Side-chain swaps in a minibinder against a tail fiber assembly protein

The target is a tail fiber assembly protein from Atlantibacter hermannii, and the sequence used here may be just one domain of it. The site lies on helices in the second half of the chain, where nonpolar side chains are interspersed with polar and charged ones.

Target sequence: MKYAIIENGVVTNIVMWDGQVEGEANPFEGLKLIQVNDEQIGIGYTVKKGNFQPPLPSKEQLVTQAMENKQHLIESVSQYVNNKQWPSKLALGRLNNEEKEAFNKWLDYLDELTKIDPSSSPDIEWPKEPQQQ

The starting binder, a helical protein of 88 residues: SMSFEELLKEFEKVVDEIHEELKDLGLSEDQKNALKWMLRLGLAAREARGELPHPNPKEAKKVLKKALKEGKDFKEVLKVAEEIAKAQ

Here is the predicted structure of the unmutated complex.
Amino acid sequence: MKYAIIENGVVTNIVMWDGQVEGEANPFEGLKLIQVNDEQIGIGYTVKKGNFQPPLPSKEQLVTQAMENKQHLIESVSQYVNNKQWPSKLALGRLNNEEKEAFNKWLDYLDELTKIDPSSSPDIEWPKEPQQQ
Amino acid sequence: SMSFEELLKEFEKVVDEIHEELKDLGLSEDQKNALKWMLRLGLAAREARGELPHPNPKEAKKVLKKALKEGKDFKEVLKVAEEIAKAQ
Repeated sequence: MKYAIIENGVVTNIVMWDGQVEGEANPFEGLKLIQVNDEQIGIGYTVKKGNFQPPLPSKEQLVTQAMENKQHLIESVSQYVNNKQWPSKLALGRLNNEEKEAFNKWLDYLDELTKIDPSSSPDIEWPKEPQQQ
Repeated sequence: SMSFEELLKEFEKVVDEIHEELKDLGLSEDQKNALKWMLRLGLAAREARGELPHPNPKEAKKVLKKALKEGKDFKEVLKVAEEIAKAQ
């Protein structure tokens, strides 16, 4: 039978044990063991009221996720602006006032994105994307 | 050493210098702004990826001046500006 060893609400080890203590000292005496049915439960899982949850993301993982999100959002600005051909239309004098205003709002959004510091995770307030046209 | 904002200002200065050095091309204010915005887009994408070292403003100036002197379509010049700022 598969058992999770729990310390301070965290799975620290997984053992196979038949559950027998007769005639010999308990090899796991003083440890908290919970039998686990789910093969996915492993070291680093957290347990609360008998419910197992995947490991919480580390600060490093949260920072990496924020860096990837920032990169994705900035690339999306570039794709949107270039798909609208706003820079080339501006250069040719073909951008009307509404389009210039929209372009400026997207550049302001870009400026806010570049100021995001991923190392401030999880306390990041992502700017809202401008309304698409 | 150089902050993103300082680097951006250096690249915006490159556009102004090209305009002054190539006055006979008659770049409009809108053309200058379009170039500056493409450089901003490229630099922001580079900053988000964490790539270092930053692109050299003097090298970017040389490449952009060459593209303008060669009479490339301005849409192509804008693409060059973004790619220079994104790449080493």

All structures and outcomes here are computed rather than measured, so any effect on binding is a prediction that may be mistaken.

The binder faces the target mainly with its second helix, helped by its fourth helix and by Phe4 of its first, which rests on target Thr114. Each variant carries one or more swaps in the binder and is compared with the baseline, the best design up to that point.

1. Arg49Leu replaces an arginine on the binder's second helix that lies against target Gln71. The modelled interface is essentially unchanged, and the starting design remains the baseline. Leucine leans on the same glutamine, which suggests that a nonpolar side chain can do this job about as well as a charged one.

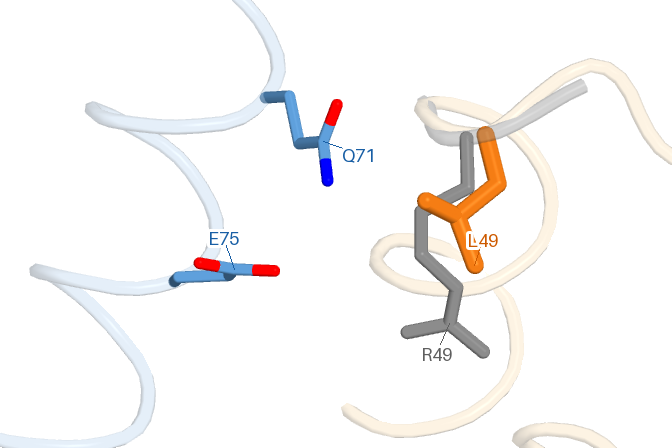
Arg49Leu beside target Gln71 and Glu75, with the old side chain in gray, the new one in orange and the target's residues in blue. Each close-up shows one of several predicted models, with close polar atoms joined by dashes; the discussion ignores those that don't recur across predictions.

2. Leu41Phe/Leu78Ala changes two binder leucines: Leu41, on the second helix, touches target Ser78 and Leu110, while Leu78, on the fourth, touches target Pro87 and Ser88. The modelled interface deteriorates, and both leucines stay. The variant has no reliable placement on the target, so its contacts cannot be read. A rigid ring may crowd position 41, or alanine may leave a gap at 78, but the two effects cannot be separated.

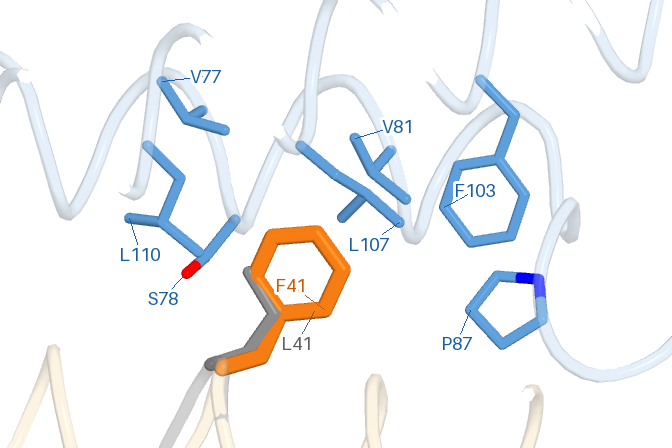
Leu41Phe among target Val77, Ser78, Val81, Pro87, Phe103, Leu107 and Leu110.

3. Ala44Ile enlarges a second-helix residue that sits against target Ile74 and Leu110. The modelled interface holds about level, so the baseline keeps alanine. Isoleucine reaches the same partners. Binder Ala48 gains target Ile74 but loses Lys70, and binder Arg40 and Leu41 both lose target Leu110. The extra bulk seems to redistribute the packing without adding to it.

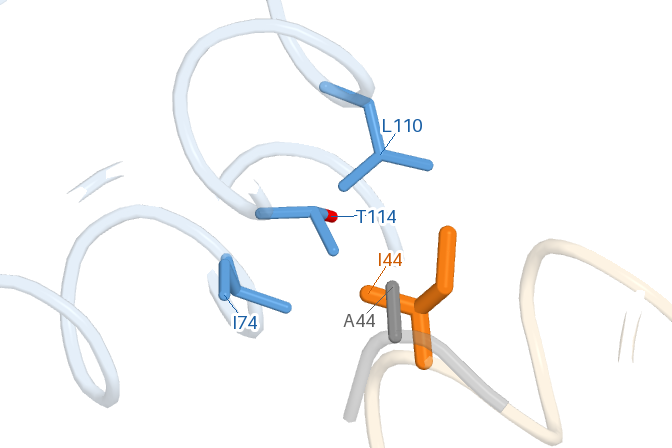
Ala44Ile with target Ile74, Leu110 and Thr114.

4. Met38Val/Lys75Arg alters a second-helix methionine that rests on target Pro87 and a fourth-helix lysine that lies along target Ser88. The modelled interface improves, and this variant becomes the baseline. Both new residues keep the old partners. Elsewhere, binder Ala34 now meets target Ala91 and binder Leu41 reaches target Val81, while binder Ala48 leaves target Lys70 and binder Glu82 loses its hydrogen bond to target Ser78. A shorter side chain at 38 might let the helix settle closer, though the gain can be credited only to the pair.

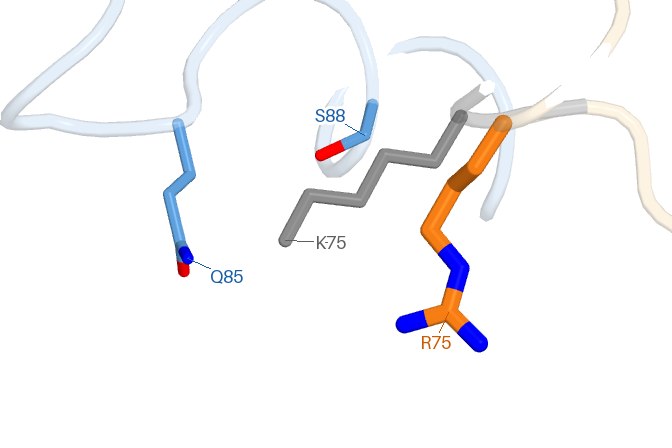
Lys75Arg near target Gln85 and Ser88.

5. Asp73Glu lengthens an acidic residue in the loop before the binder's fourth helix, where it has no lasting contact with the target. The modelled interface deteriorates, and aspartate is retained. Glutamate is also out of reach of the target, so contacts do not explain the result. Aspartate often caps the start of a helix, and one possibility is that glutamate does this less well.

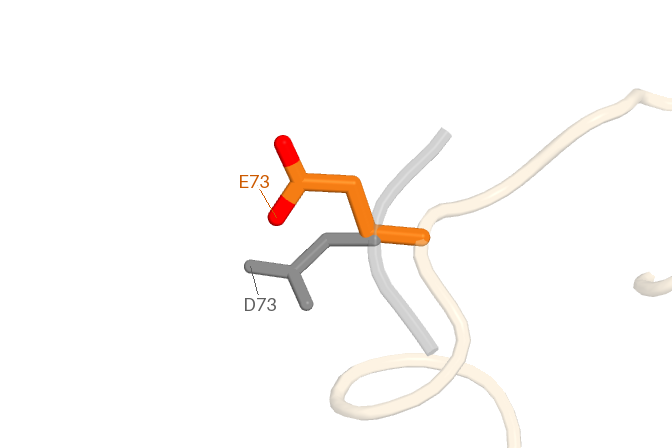
Asp73Glu, with no target residue close enough to be drawn.

6. Val80Lys puts a positive charge on the fourth helix, in place of a valine that does not engage the target. There is no appreciable change in the modelled interface, and the baseline stands. Lysine finds no steady partner on the target either, as would be expected for a position outside the contact surface.

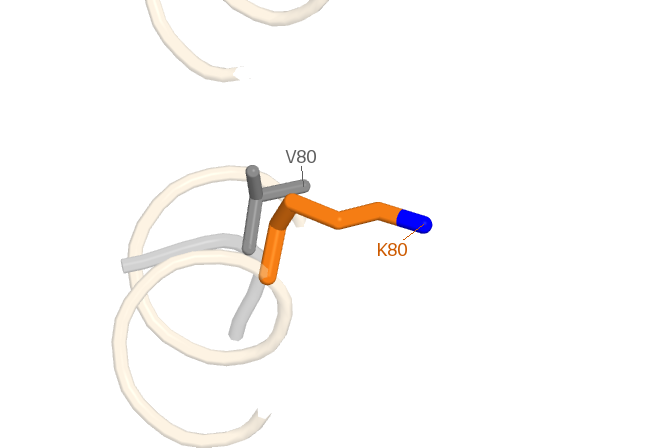
Val80Lys, with no target residue within drawing range.

7. Arg40Lys exchanges one basic residue for another on the second helix, where arginine forms a salt bridge with target Asp111. The modelled interface comes out much the same, and the swap is not adopted. Lysine keeps the bridge and lays its carbon chain against target Leu107 and Leu110. Binder Ala34 shifts from target Ala91 to Pro87, binder Trp37 loses target Leu90, and binder Ala44 loses target Leu110. The gains and losses appear to cancel.

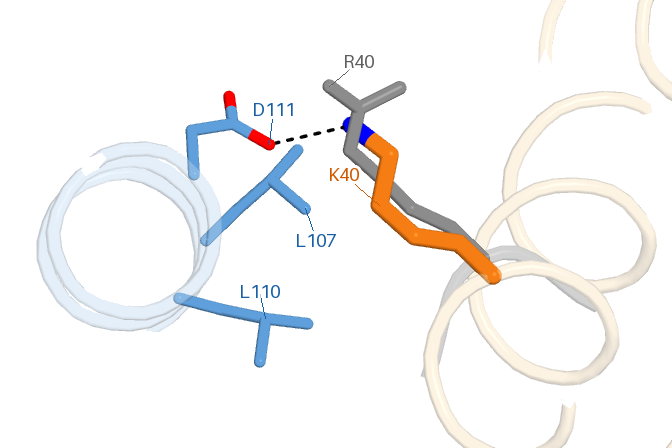
Arg40Lys with target Leu107, Leu110 and Asp111.

8. Ala34Gly removes the methyl group with which this second-helix residue touches target Ala91. The modelled interface deteriorates sharply, so alanine stays. Glycine only grazes target Pro87, Leu90 and Ala91. Although binder Leu78 picks up target Ala91, binder Gln31 loses it, and binder Trp37 and Leu41 lose target Leu90 and Leu110, respectively. The methyl probably fills a small nonpolar hollow, and glycine's flexibility may also loosen the helix.

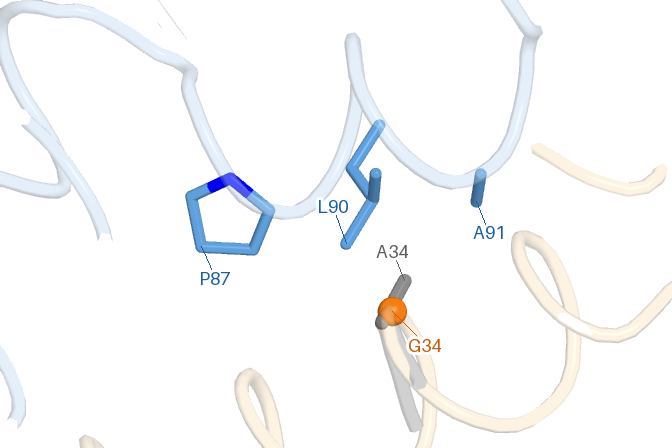
Ala34Gly facing target Pro87, Leu90 and Ala91.

9. Ala34Leu puts a larger nonpolar side chain on the same alanine site, against target Ala91. Again the modelled interface deteriorates by a wide margin, and the swap is dropped. The binder no longer settles into a trustworthy position on the target. Taken with the glycine result, this suggests a space that needs filling but has room for little more than a methyl group.

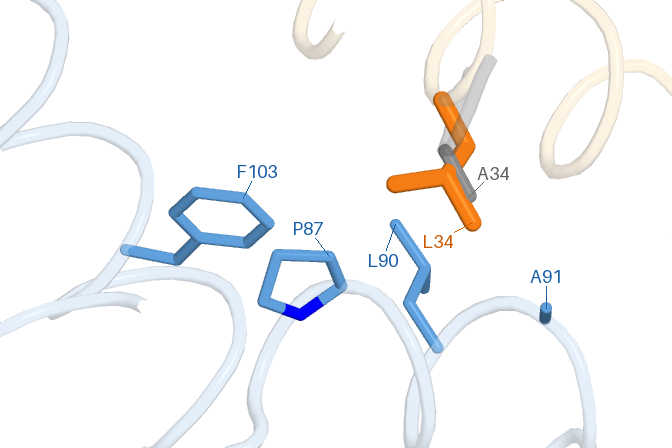
Ala34Leu with target Pro87, Leu90, Ala91 and Phe103.

10. Asp30Glu adds one methylene to a second-helix residue that, in the baseline, touches target Leu90 and forms a salt bridge with target Lys100. The result is a large deterioration of the modelled interface, and aspartate is kept. Glutamate still touches the leucine, but the bridge is gone. Since the charge is the same, the likely cause is geometry: the shorter side chain seems to hold its carboxylate where the lysine can meet it.

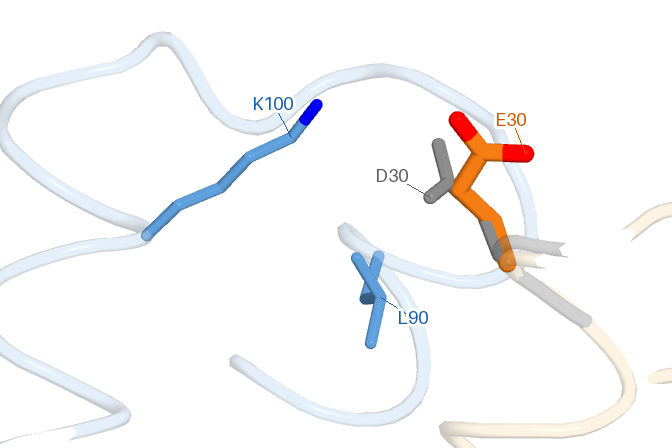
Asp30Glu beside target Leu90 and Lys100.

11. Ala34Glu/Ala48His replaces two alanines far apart on the second helix, the first touching target Ala91 and the second target Gln71. The modelled interface deteriorates severely, and neither swap goes forward. No dependable arrangement of the complex emerges. Position 34 has already proved sensitive to size, which makes glutamate a suspect, but this variant cannot show how much the histidine contributes.

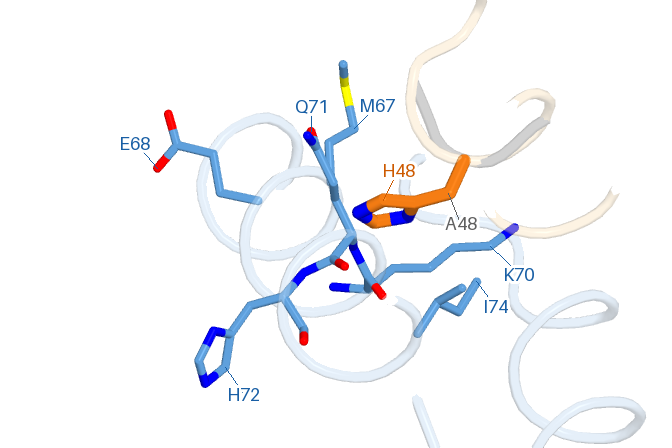
Ala48His, with the variant laid onto the earlier design's pose, near target Met67, Glu68, Lys70, Gln71, His72 and Ile74.

12. Gln31Leu/Arg49Ala changes residues near opposite ends of the second helix, where the glutamine touches target Ala91 and the arginine target Gln71. The modelled interface deteriorates, leaving the baseline in place. Each new side chain only brushes its former partner. Binder Trp37, Arg75 and Leu78 also lose target Leu90, Ser88 and Pro87, respectively. Alanine may be too short to do what leucine could at 49, but the swap at 31 could equally be responsible.

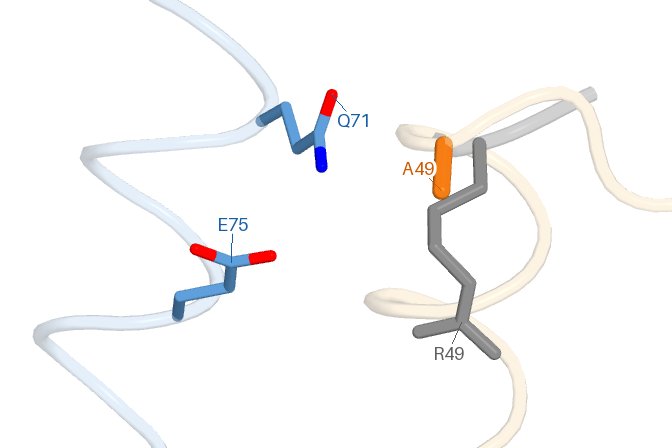
Arg49Ala with target Gln71 and Glu75.

13. Asn33Glu/Glu82Lys alters two marginal contacts: Asn33, on the second helix, skims target Leu90, and Glu82, on the fourth, skims target Asn82. With this pair the modelled interface deteriorates, and both swaps are discarded. Glu33 rests more fully on the leucine, while Lys82 remains marginal. Binder Ala34 gains target Pro87, but binder Trp37 loses target Leu90 and binder Arg75 loses target Ser88. Those losses may matter, though neither swap can be singled out.

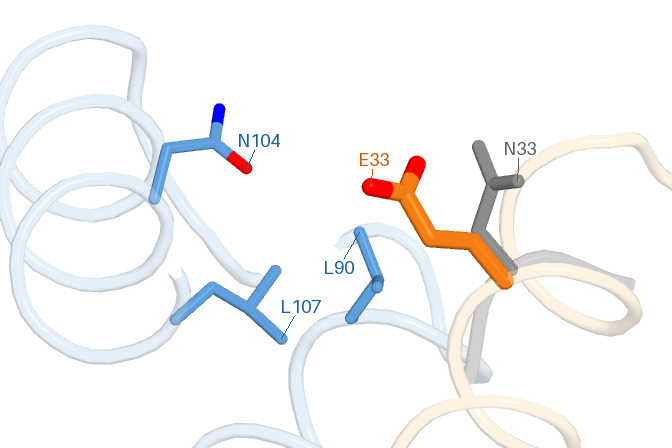
Asn33Glu near target Leu90, Asn104 and Leu107.

14. Ala34Glu now appears alone, replacing the methyl group that touches target Ala91. The modelled interface deteriorates heavily, and the baseline keeps Ala34. Once more the binder has no well-defined position on the target. This swap is therefore enough to account for the outcome of variant 11, without clearing the histidine. Glutamate is probably too large here, and it would also bring a charge into nonpolar surroundings.

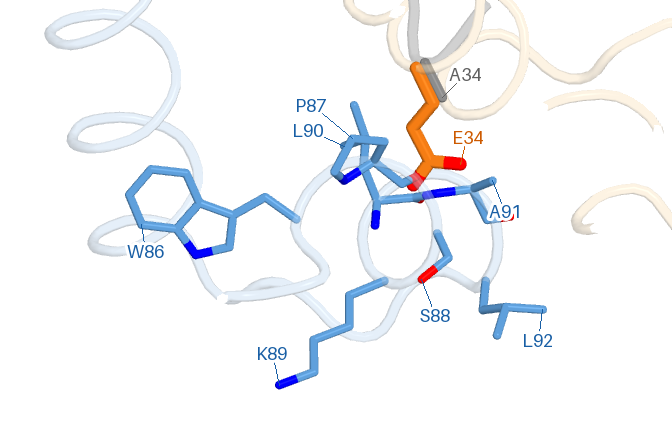
Ala34Glu, with the variant laid onto the earlier design's pose, beside the target stretch from Trp86 to Leu92.

15. Arg49His puts a shorter, ring-shaped side chain in place of the arginine lying against target Gln71. The modelled interface deteriorates, so arginine remains. Yet histidine touches both target Gln71 and Glu75 and hydrogen-bonds to each, and binder Ala34 gains target Pro87. These contacts do not explain the decline, and lost charge alone is a poor explanation because leucine was tolerated. More hydrogen bonds need not mean stronger predicted binding.

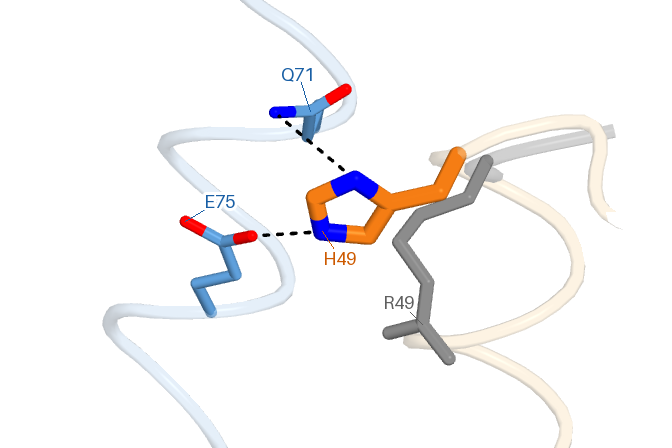
Arg49His with target Gln71 and Glu75.

16. Arg40Phe places an aromatic ring on the second helix where arginine makes its salt bridge to target Asp111. The modelled interface improves, and the swap joins the baseline. The bridge is gone, but the ring lies across target Leu110, Asp111 and Thr114. Binder Ala34 gains target Pro87 and binder Leu41 gains a backbone hydrogen bond with target Ser78, while binder Trp37 loses target Leu90 and binder Leu78 loses target Pro87. Covering this patch with a broad, rigid group seems to be worth more than the charge pairing that arginine or lysine offers.

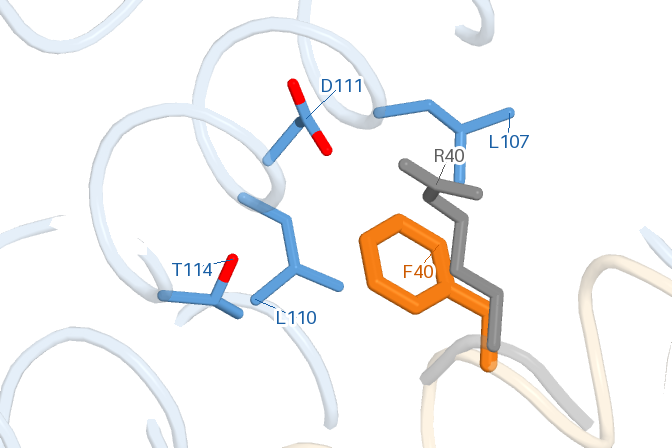
Arg40Phe against target Leu107, Leu110, Asp111 and Thr114.

17. Ala48Tyr introduces a large ring toward the end of the second helix, where alanine now touches target Gln71 and Ile74. A steep deterioration of the modelled interface follows, and alanine is retained. The complex cannot be modelled with any certainty. If a methyl group already reaches the target here, tyrosine probably has too little room, a reading that also fits the histidine in variant 11.

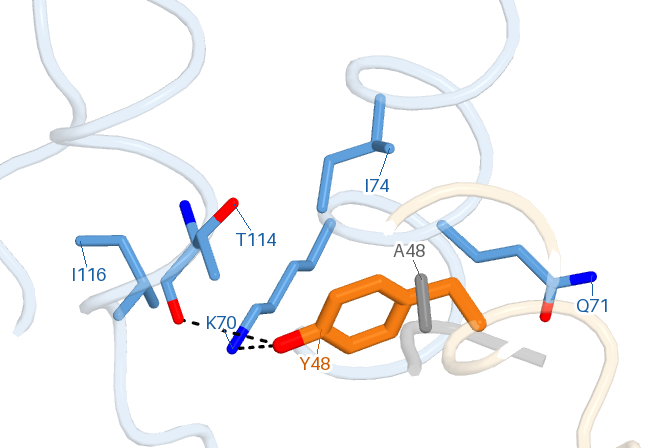
Ala48Tyr among target Lys70, Gln71, Ile74, Thr114 and Ile116.

18. Asn33Glu/Ala87Gly combines a swap at the asparagine that skims target Leu90 with one in the binder's C-terminal tail, clear of the target. The modelled interface deteriorates, and the baseline is unchanged. Glu33 only skims the leucine, and Gly87 has no steady partner. Binder Ala34 gains target Leu90, but binder Asp30 loses its bridge to target Lys100, binder Leu41 its backbone bond to target Ser78, and binder Arg49 its contact with target Gln71. A second acid near Asp30 might disturb that bridge. Both variants carrying Asn33Glu decline, though neither isolates it.

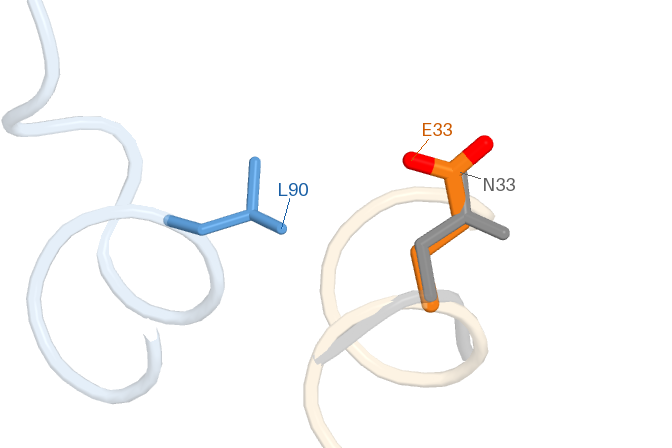
Asn33Glu beside target Leu90.

19. Trp37Ala strips the large ring from a mid-helix residue that lies against target Phe103 and Leu107. The modelled interface improves, making this variant the baseline. Alanine still reaches both partners. Binder Ala34 gains target Leu90, and binder Leu41 gives up its backbone hydrogen bond with target Ser78 but now nestles against that serine and Val77. Tryptophan may have been propping the helices apart, so that removing it lets its neighbors fit more closely.

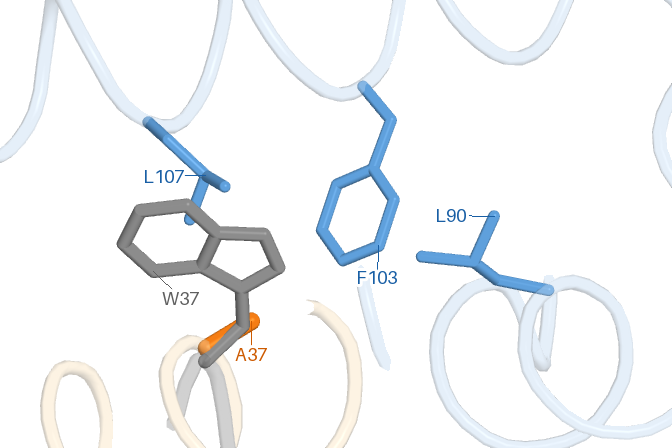
Trp37Ala with target Leu90, Phe103 and Leu107.

The best design overall carries Trp37Ala/Met38Val/Arg40Phe/Lys75Arg. Its modelled interface is greatly improved over the start, and its position on the target is predicted with confidence.

Final sequence: SMSFEELLKEFEKVVDEIHEELKDLGLSEDQKNALKAVLFLGLAAREARGELPHPNPKEAKKVLKKALKEGKDFREVLKVAEEIAKAQ

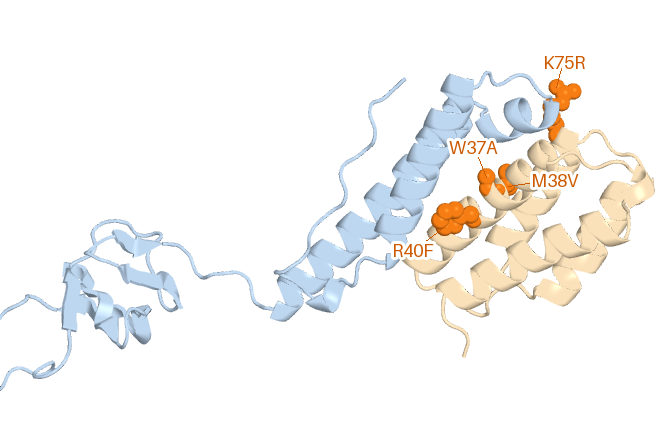
The whole final complex, with the target in pale blue, the binder in pale orange and the side chains that differ from the start as orange spheres.

For this target, the predictions favor a closely seated second helix with small side chains at its tightest points. Binder position 34 is the most demanding of those explored: alanine fits against target Pro87, Leu90 and Ala91, whereas glycine, leucine and glutamate all fare far worse. Alanine is also preferred to tryptophan at 37, facing target Phe103 and Leu107, and to tyrosine at 48, facing target Gln71. Position 44 accepts isoleucine but gains nothing from it.

Larger nonpolar groups suit particular places. Phenylalanine at binder position 40 covers target Leu107, Leu110 and Asp111, and binder Leu41 lies among target Val77, Ser78, Val81 and Leu110. Binder Val38, Phe74, Arg75 and Leu78 surround the target stretch from Pro87 to Leu92. Val38 and Arg75 are supported only as a pair, as is keeping Leu41 and Leu78, and Phe74 is untested.

Among the charged contacts, the predictions favor aspartate at binder position 30, paired with target Lys100. Binder Arg49 ends up bridging to target Glu75, although leucine did about as well in the starting design. The swaps to avoid are any departure from alanine at 34, a bulky ring at 48, glutamate at 30 or 73, histidine at 49 and, more tentatively, glutamate at 33.